# Mutating a nanobody against an Acorus glucan endo-1,3-beta-glucosidase

The surface this nanobody covers on glucan endo-1,3-beta-glucosidase 12 from Acorus is a stretch of helix, the loop that follows it, and nearby parts of a second helix and loop. Nothing here comes from an assay: every structure and every effect on binding is computed.

Target sequence, possibly one domain of the protein: MEHHGAMVLVMFTLLCISINLNNCYADGQWCISNPNASDDVLQKGIDWACGVGGADCSAIQPNQPCYEPNTVADHASYAFNSYWQKNKKQGATCDFSGAAQQVSNDPSHGDCKFQSDP

Starting nanobody: QVQLQESGGGLVQAGGSLRLSCAASGNISSLDVVGWYRQAPGKERELVASILGVNVTGYADSVKGRFTISRDNAKNTVYLQMNSLKPEDTAVYYCAALKLSGIFGIRLGESDFEYWGQGTQVTVSS

This is the structural model for those sequences.
Amino acid sequence: MEHHGAMVLVMFTLLCISINLNNCYADGQWCISNPNASDDVLQKGIDWACGVGGADCSAIQPNQPCYEPNTVADHASYAFNSYWQKNKKQGATCDFSGAAQQVSNDPSHGDCKFQSDP
Amino acid sequence: QVQLQESGGGLVQAGGSLRLSCAASGNISSLDVVGWYRQAPGKERELVASILGVNVTGYADSVKGRFTISRDNAKNTVYLQMNSLKPEDTAVYYCAALKLSGIFGIRLGESDFEYWGQGTQVTVSS
Repeated sequence: MEHHGAMVLVMFTLLCISINLNNCYADGQWCISNPNASDDVLQKGIDWACGVGGADCSAIQPNQPCYEPNTVADHASYAFNSYWQKNKKQGATCDFSGAAQQVSNDPSHGDCKFQSDP
Repeated sequence: QVQLQESGGGLVQAGGSLRLSCAASGNISSLDVVGWYRQAPGKERELVASILGVNVTGYADSVKGRFTISRDNAKNTVYLQMNSLKPEDTAVYYCAALKLSGIFGIRLGESDFEYWGQGTQVTVSS
């Protein structure tokens, strides 16, 4: 007897993560840069978020815990998340003109901690 | 060259609403950030709301949940919808805009805004 229905469901659950309630993680969400976004768009998002957007971006300055890796994408991930966590309860979206995405895996690394406000 | 002109200010009773408009004489879609600042008598000018692109918004804590900024590139206009107005919202409201350089690490403040409107008075009576 073939188990195509059950096997496909289990495989979709493990691969999809989105339909499996155990593997589709909804808690501990972060807002990080989209890998397809250009550095130019990401830098505009950083400049806005860290300035008039009101995020605290001190951690991505030189000699601070989130400076390395020194890439626009990693700095944008920190800035976007700082902005989004601070403002999501007031309706802020994780979008940044398509330059951001929500993820369920904690992007923290080393001494660089990304907040996740419940 | 972009010129900005605010409209929609006026006198309103506390609890009321106003919608401010910021019309641009150039192509506003070429400007990355549009913000609304306000200045009450005897106070420093403060950022009220800003929008990056068409849907990335930020607000001062004092107006969160009451004010909404939006951008309509087809009408070349940015709006500030102000609901549940309070007497402390009384100020001259200025529209400001800038084109981001894309230079890594710049922290935006009031002095970075390149284009400013003339201001529109909002007065909220008790």

Numbering runs sequentially along each chain, without an antibody scheme. The first helix presents Q43, K44, D47 and W48, and the loop after it carries V52. The rest of the patch includes Y83, D95, F96 and S97. All mutations are in the binder, and each step is built on and compared with the best design so far.

## Step 1: N55F and L108Q

With N55F and L108Q, the binder is predicted to underperform the starting design. In CDR2, N55 hydrogen-bonds to target D95, while L108 in CDR3 rests against target V52. The variant has no reliable placement, so its contacts are unknown. Either the new ring or the lost hydrophobic side chain could be responsible, and neither is kept.

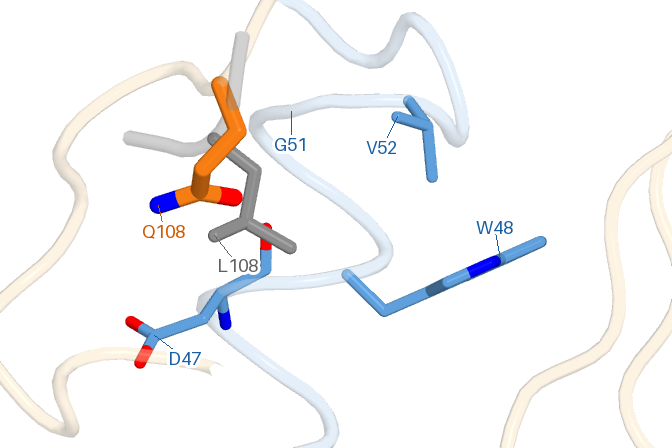
L108Q near target D47, W48, G51 and V52, with the old side chain gray, the new one orange and target residues blue. Here and below, any dashes link polar atoms that lie close in one sampled model; a bond that most other predictions lack is treated as absent in the text.

## Step 2: L52I and I103D

The predicted verdict on L52I and I103D is worsened binding. L52 in CDR2 lies against target W48, and the backbone of I103 in CDR3 hydrogen-bonds to target Q43. No dependable pose emerges. Isoleucine branches closer to the backbone than leucine, and aspartate adds negative charge near target D47, so either might disturb the fit. Both are dropped.

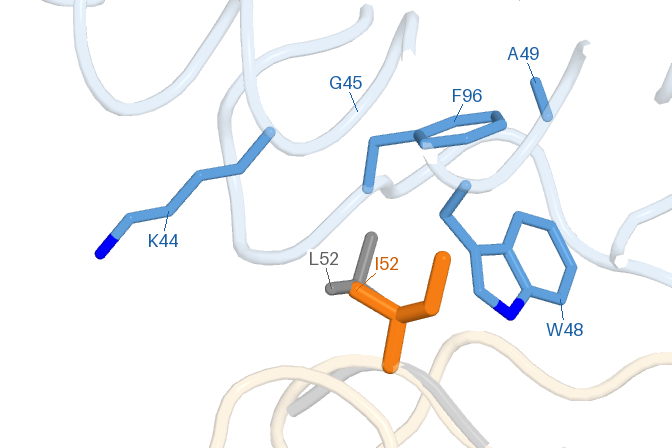
L52I laid onto the earlier design's pose, near target K44, W48 and F96.

## Step 3: V33L and L100S

Introduced together, V33L and L100S are expected to impair binding. V33 in CDR1 contacts target W48, and L100 in CDR3 leans on target K44, whose long stem is hydrophobic. The new arrangement is uncertain, but leucine may crowd the tryptophan, or serine may cover too little of the lysine. The starting design stays.

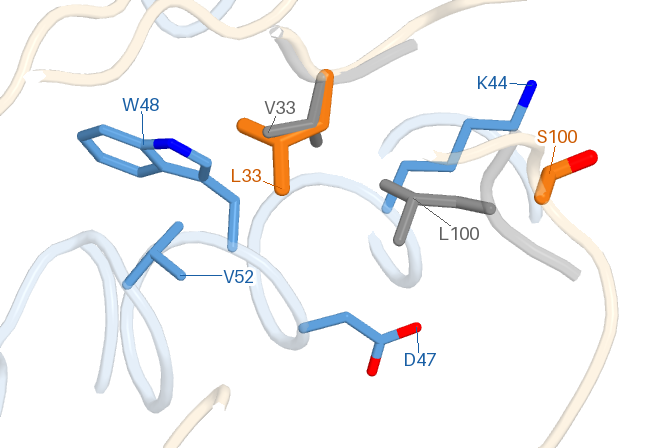
V33L and L100S laid onto the earlier design's pose, near target K44 and W48.

## Step 4: V56P and G105R

Predicted affinity with V56P and G105R shows a large improvement. In CDR2, V56 touches target W48 and F96, and proline adds Y83. Its compact, rigid ring plausibly suits this aromatic cluster. Position 105 in CDR3 only grazes target Q43 and D47, before and after.

Nearby, binder N55 gains hydrogen bonds with the backbone of target F96 and with S97. Binder K99 no longer sits near the like charge of target K44, while binder F104 loses target V72. The contacts point toward proline, though the mutations are not tested separately. Both carry forward.

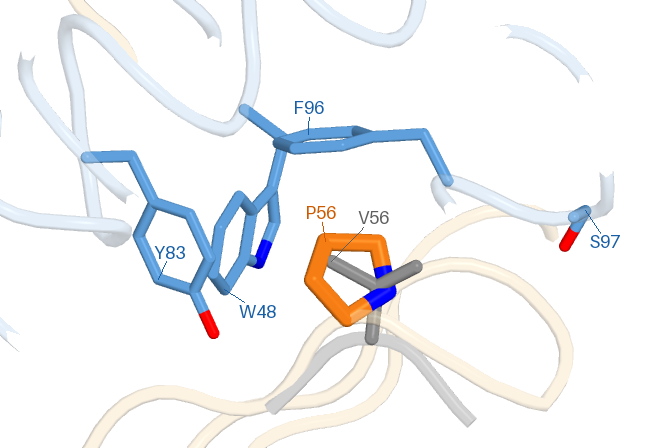
V56P among target W48, Y83, F96 and S97.

## Step 5: R107G and L108V

Under R107G and L108V, the interface is predicted to strengthen. By now R107 only brushes target C50 and G51, and glycine's contacts are also light. V108 keeps the contact L108 now makes with target D47 and adds backbone-to-backbone hydrogen bonds with D47 and V52. Smaller residues may let CDR3 settle closer to the end of the helix. This becomes the best design so far.

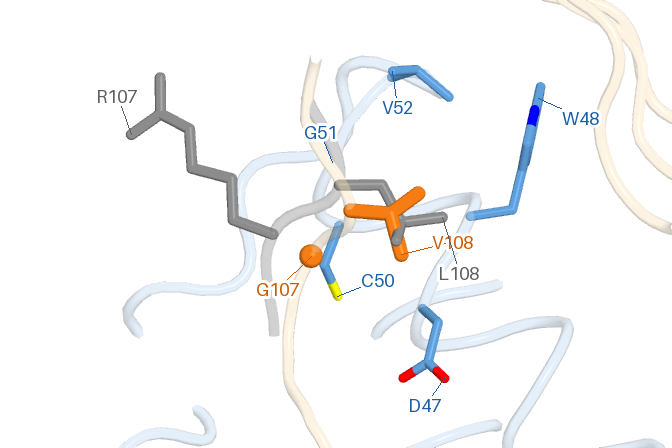
R107G and L108V beside target D47, C50, G51 and V52.

## Step 6: L52E and F104T

Against the target, L52E and F104T make for a much worse predicted binder. L52 covers target W48, and F104 in CDR3 lies against target Q43. The variant cannot be placed with confidence. Burying a carboxylate beside tryptophan would be costly, and threonine offers far less surface than phenylalanine. Neither is retained.

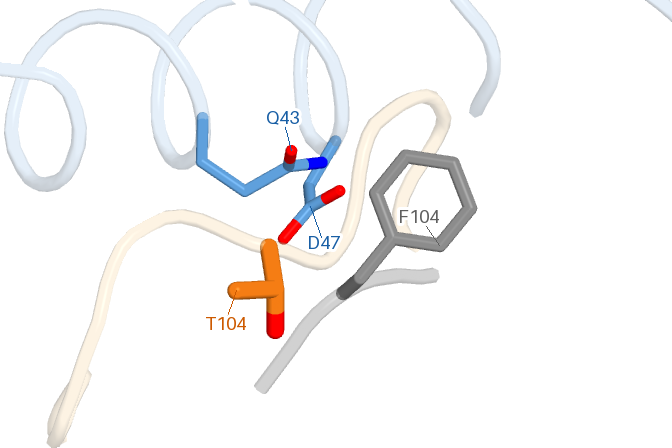
F104T laid onto the earlier design's pose, near target Q43 and D47.

## Step 7: L100K, G102R and I106W

Carrying L100K, G102R and I106W in CDR3, the binder is expected to fall short of the best design so far. L100 sits against target K44 and D47, whereas lysine scarcely reaches K44, possibly through charge repulsion. R102 has no steady contact where glycine skimmed target D40 and Q43. W106 only grazes target C50, which isoleucine contacted firmly. Larger side chains yield less contact here, and all are discarded.

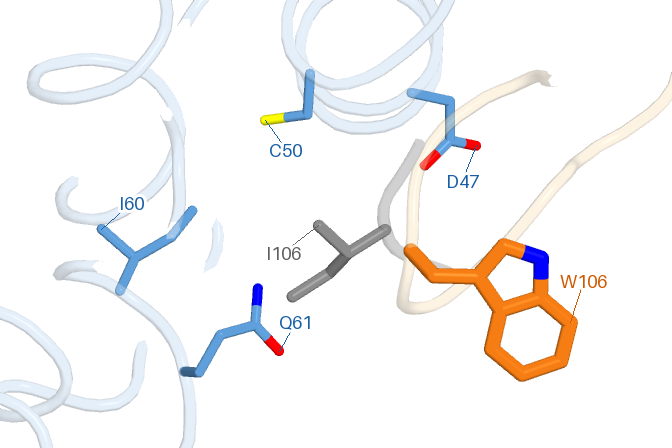
I106W near target D47, C50, I60 and Q61.

## Step 8: T57E, F104G and R105S

The computed verdict on T57E, F104G and R105S is sharply worsened binding. In CDR2, the backbone of T57 hydrogen-bonds to target Y83. F104 contacts target Q43, while R105 now bonds to Q43 through its backbone and rests on D47. No trustworthy pose remains. Removing two large CDR3 side chains may strip support from the helix, though the glutamate could also matter. None is kept.

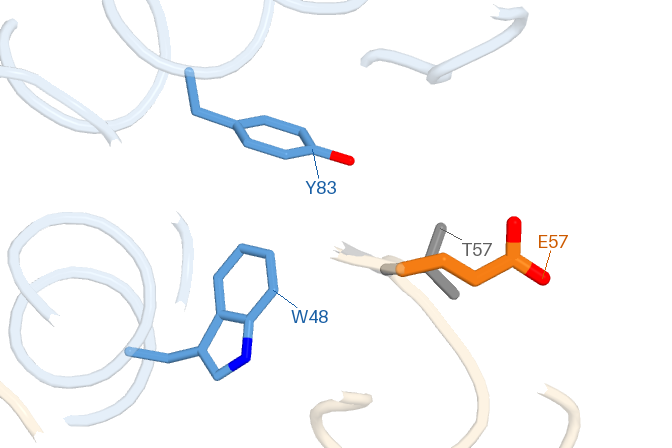
T57E laid onto the earlier design's pose, near target W48 and Y83.

## Step 9: I51L and P56R

In this binder, I51L and P56R are predicted to impair binding severely. I51 in CDR2 hardly meets target W48, whereas P56 nestles among W48, Y83 and F96. The variant's placement is unresolved. A long, charged arginine seems a poor substitute in that compact site, although I51L might also shift the loop. Both are rejected.

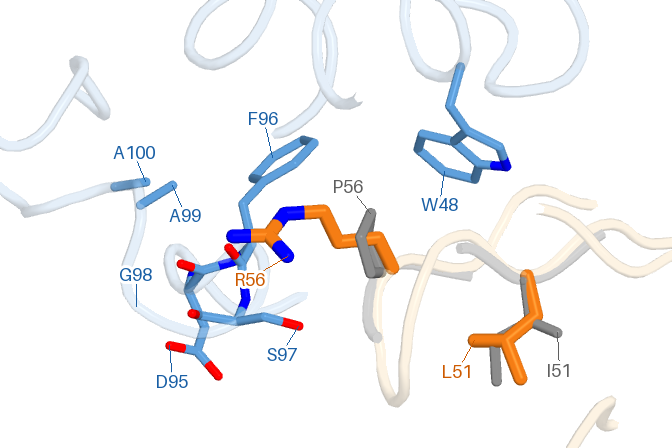
I51L and P56R laid onto the earlier design's pose, near target W48, D95, F96 and S97.

## Step 10: L52F and F104Q

Modelled affinity declines with L52F and F104Q. Where L52 contacts target W48, phenylalanine also reaches K44, G45 and F96. Meanwhile, Q104 keeps only a faint touch on target Q43. Binder N55 loses a hydrogen bond to the backbone of target S97, and binder L100 loses target D47. The bigger ring may displace its neighbours, or losing F104 may outweigh its gains. The pair is dropped.

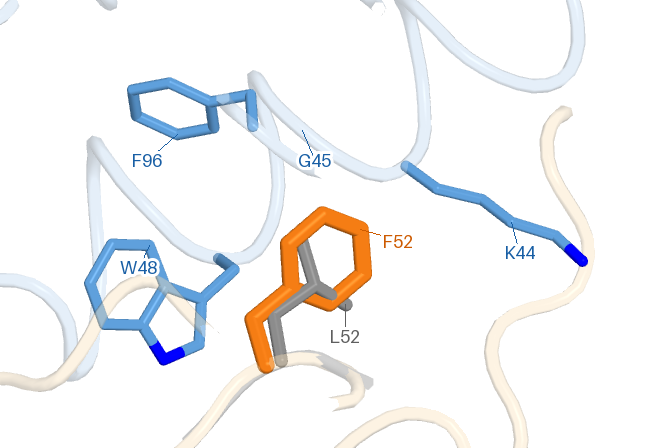
L52F against target K44, G45, W48 and F96.

## Step 11: N55H and L100R

Under N55H and L100R, the modelled interface becomes much weaker. N55 hydrogen-bonds along target D95, F96 and S97, and L100 covers target K44 and D47. The variant has no credible pose. Histidine's ring may fit the target loop poorly, and arginine, like lysine earlier, brings positive charge toward K44. Neither carries forward.

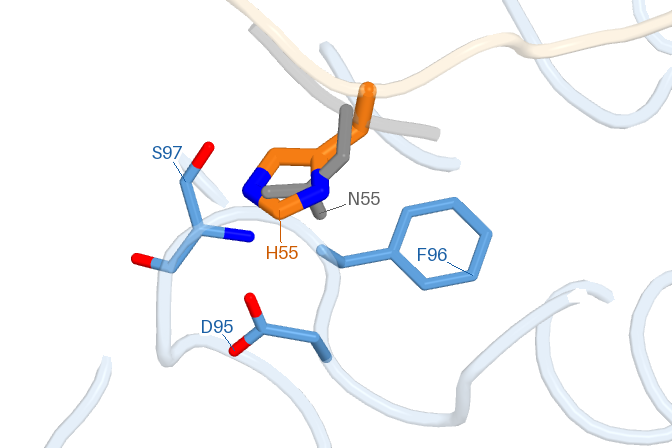
N55H laid onto the earlier design's pose, beside target D95, F96 and S97.

## Step 12: D32Y and P56L

D32Y and P56L make for a far worse binder in the prediction. D32 in CDR1 forms a salt bridge with target K44, which tyrosine cannot reproduce. Leucine is hydrophobic but lacks the shape and backbone restraint of P56 in the target's aromatic cluster. With no reliable pose, the two effects cannot be separated. Both are discarded.

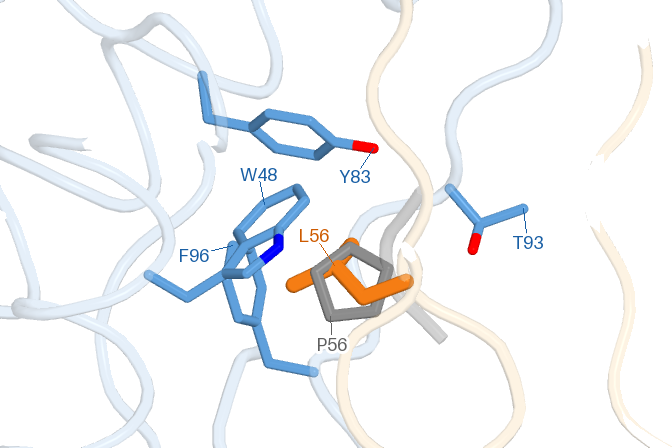
P56L laid onto the earlier design's pose, near target W48, Y83 and F96.

## Step 13: G58A, I106L and G109K

With G58A, I106L and G109K, the binder is predicted to outperform the best design so far. In CDR2, G58 scarcely touches target W48, while alanine's methyl group settles against W48 and G53, plausibly filling a small gap. In CDR3, L106 loosens isoleucine's contact with target C50, and position 109 remains marginal to target V52.

Elsewhere, binder I103 gains contact with target Q43, and binder F104 meets target D47 and bonds to it through its backbone. Binder N55 loses some contact with target D95. No single mutation can take the credit, and all three carry forward.

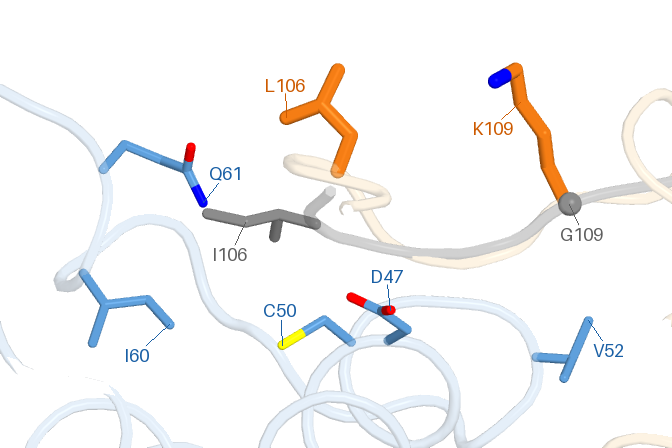
I106L and G109K near target C50, V52 and Q61.

## Step 14: S50D and G102L

The predicted verdict on S50D and G102L is greatly worsened binding. S50 in CDR2 hydrogen-bonds to target W48 and the backbone of V52, while G102 just skims target D47. The variant finds no dependable placement. Aspartate may be too large and charged for serine's niche, or leucine may strain CDR3. Neither is kept.

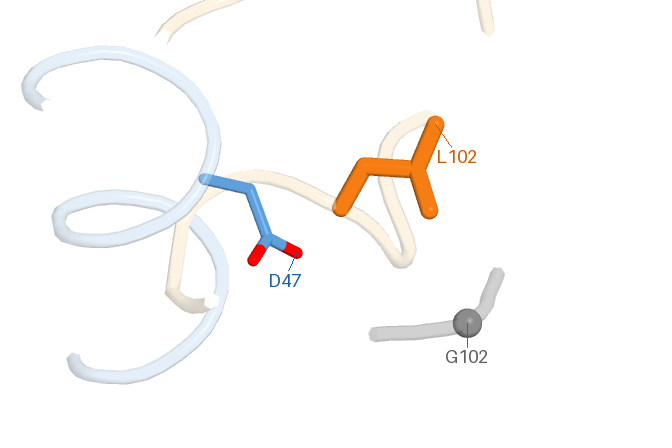
G102L laid onto the earlier design's pose, near target D47.

## Step 15: N55Q and T57V

Introducing N55Q and T57V has no clear effect on predicted binding. Q55 loses asparagine's hydrogen bonds to target D95 and S97, only brushing S97. V57 preserves the bond to target Y83, which uses the binder's backbone. The bonds at position 55 therefore seem dispensable, unless valine compensates. The best design so far stays.

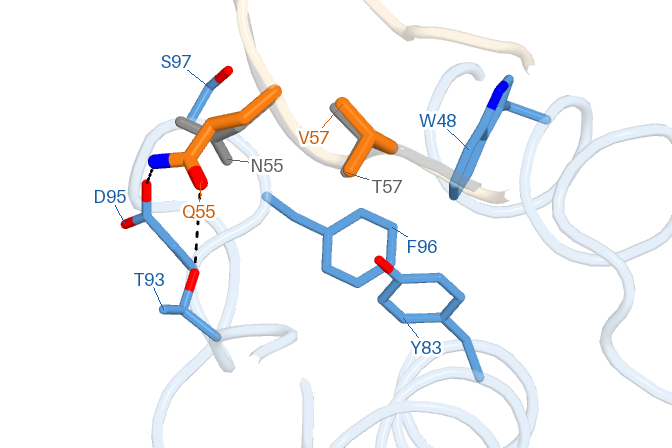
N55Q and T57V near target Y83, D95, F96 and S97.

## Step 16: G102N and I103L

Computed affinity with G102N and I103L stays about level. Position 102 trades a faint contact with target D47 for one with D40, and L103 gives up isoleucine's hold on target Q43. Binder F104 loses its contacts with D47, and binder R105 loses a backbone hydrogen bond to target Q61. These losses do not explain the steady outcome. The pair is not adopted.

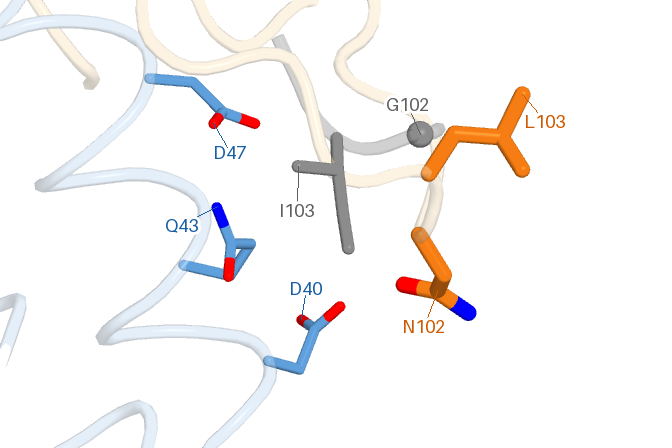
G102N and I103L near target D40, Q43 and D47.

## Step 17: L52P and I103V

Under L52P and I103V, the interface is expected to become far weaker. L52 rests on target W48 and I103 on target Q43, and the variant cannot be reliably positioned. Since a design lacking the contact at 103 fared about the same, suspicion falls on proline, which shortens the side chain at 52 and may distort CDR2. Both are dropped.

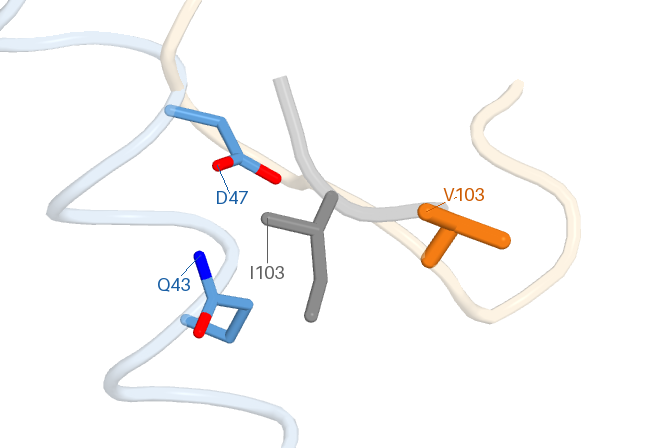
I103V laid onto the earlier design's pose, near target Q43 and D47.

## The final design

The best design overall comes from step 13 and carries V56P, G58A, G105R, I106L, R107G, L108V and G109K. It is predicted to bind far better than the start, with a confidently modelled interface.

Final nanobody: QVQLQESGGGLVQAGGSLRLSCAASGNISSLDVVGWYRQAPGKERELVASILGVNPTAYADSVKGRFTISRDNAKNTVYLQMNSLKPEDTAVYYCAALKLSGIFRLGVKESDFEYWGQGTQVTVSS

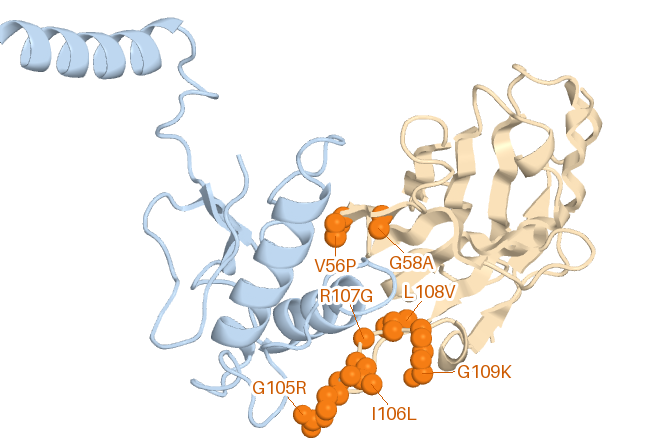
The final complex, with the target pale blue, the binder pale orange and side chains that differ from the start as orange spheres.

## What this target wants from a binder

The predictions favor compact hydrophobic side chains around target W48: binder V33, L52, P56 and A58, with proline also reaching Y83 and F96. A small polar S50 bonds to W48 and to V52, which binder L47, V108 and F113 also cover. Along the target helix, they favor acidic D32 and hydrophobic L100 at K44, aromatic F104 near D47, and small residues at 107 and 108, where the backbone can bond to D47 and V52.

Binder positions 55, 57, 102 and 103 tolerate some conservative changes. The predictions discourage replacing L52, P56 or F104, putting rings at 55, adding positive charge at 100, and placing acids at 50 or 52. Because every mutation comes with at least one other, these remain inferences from combinations.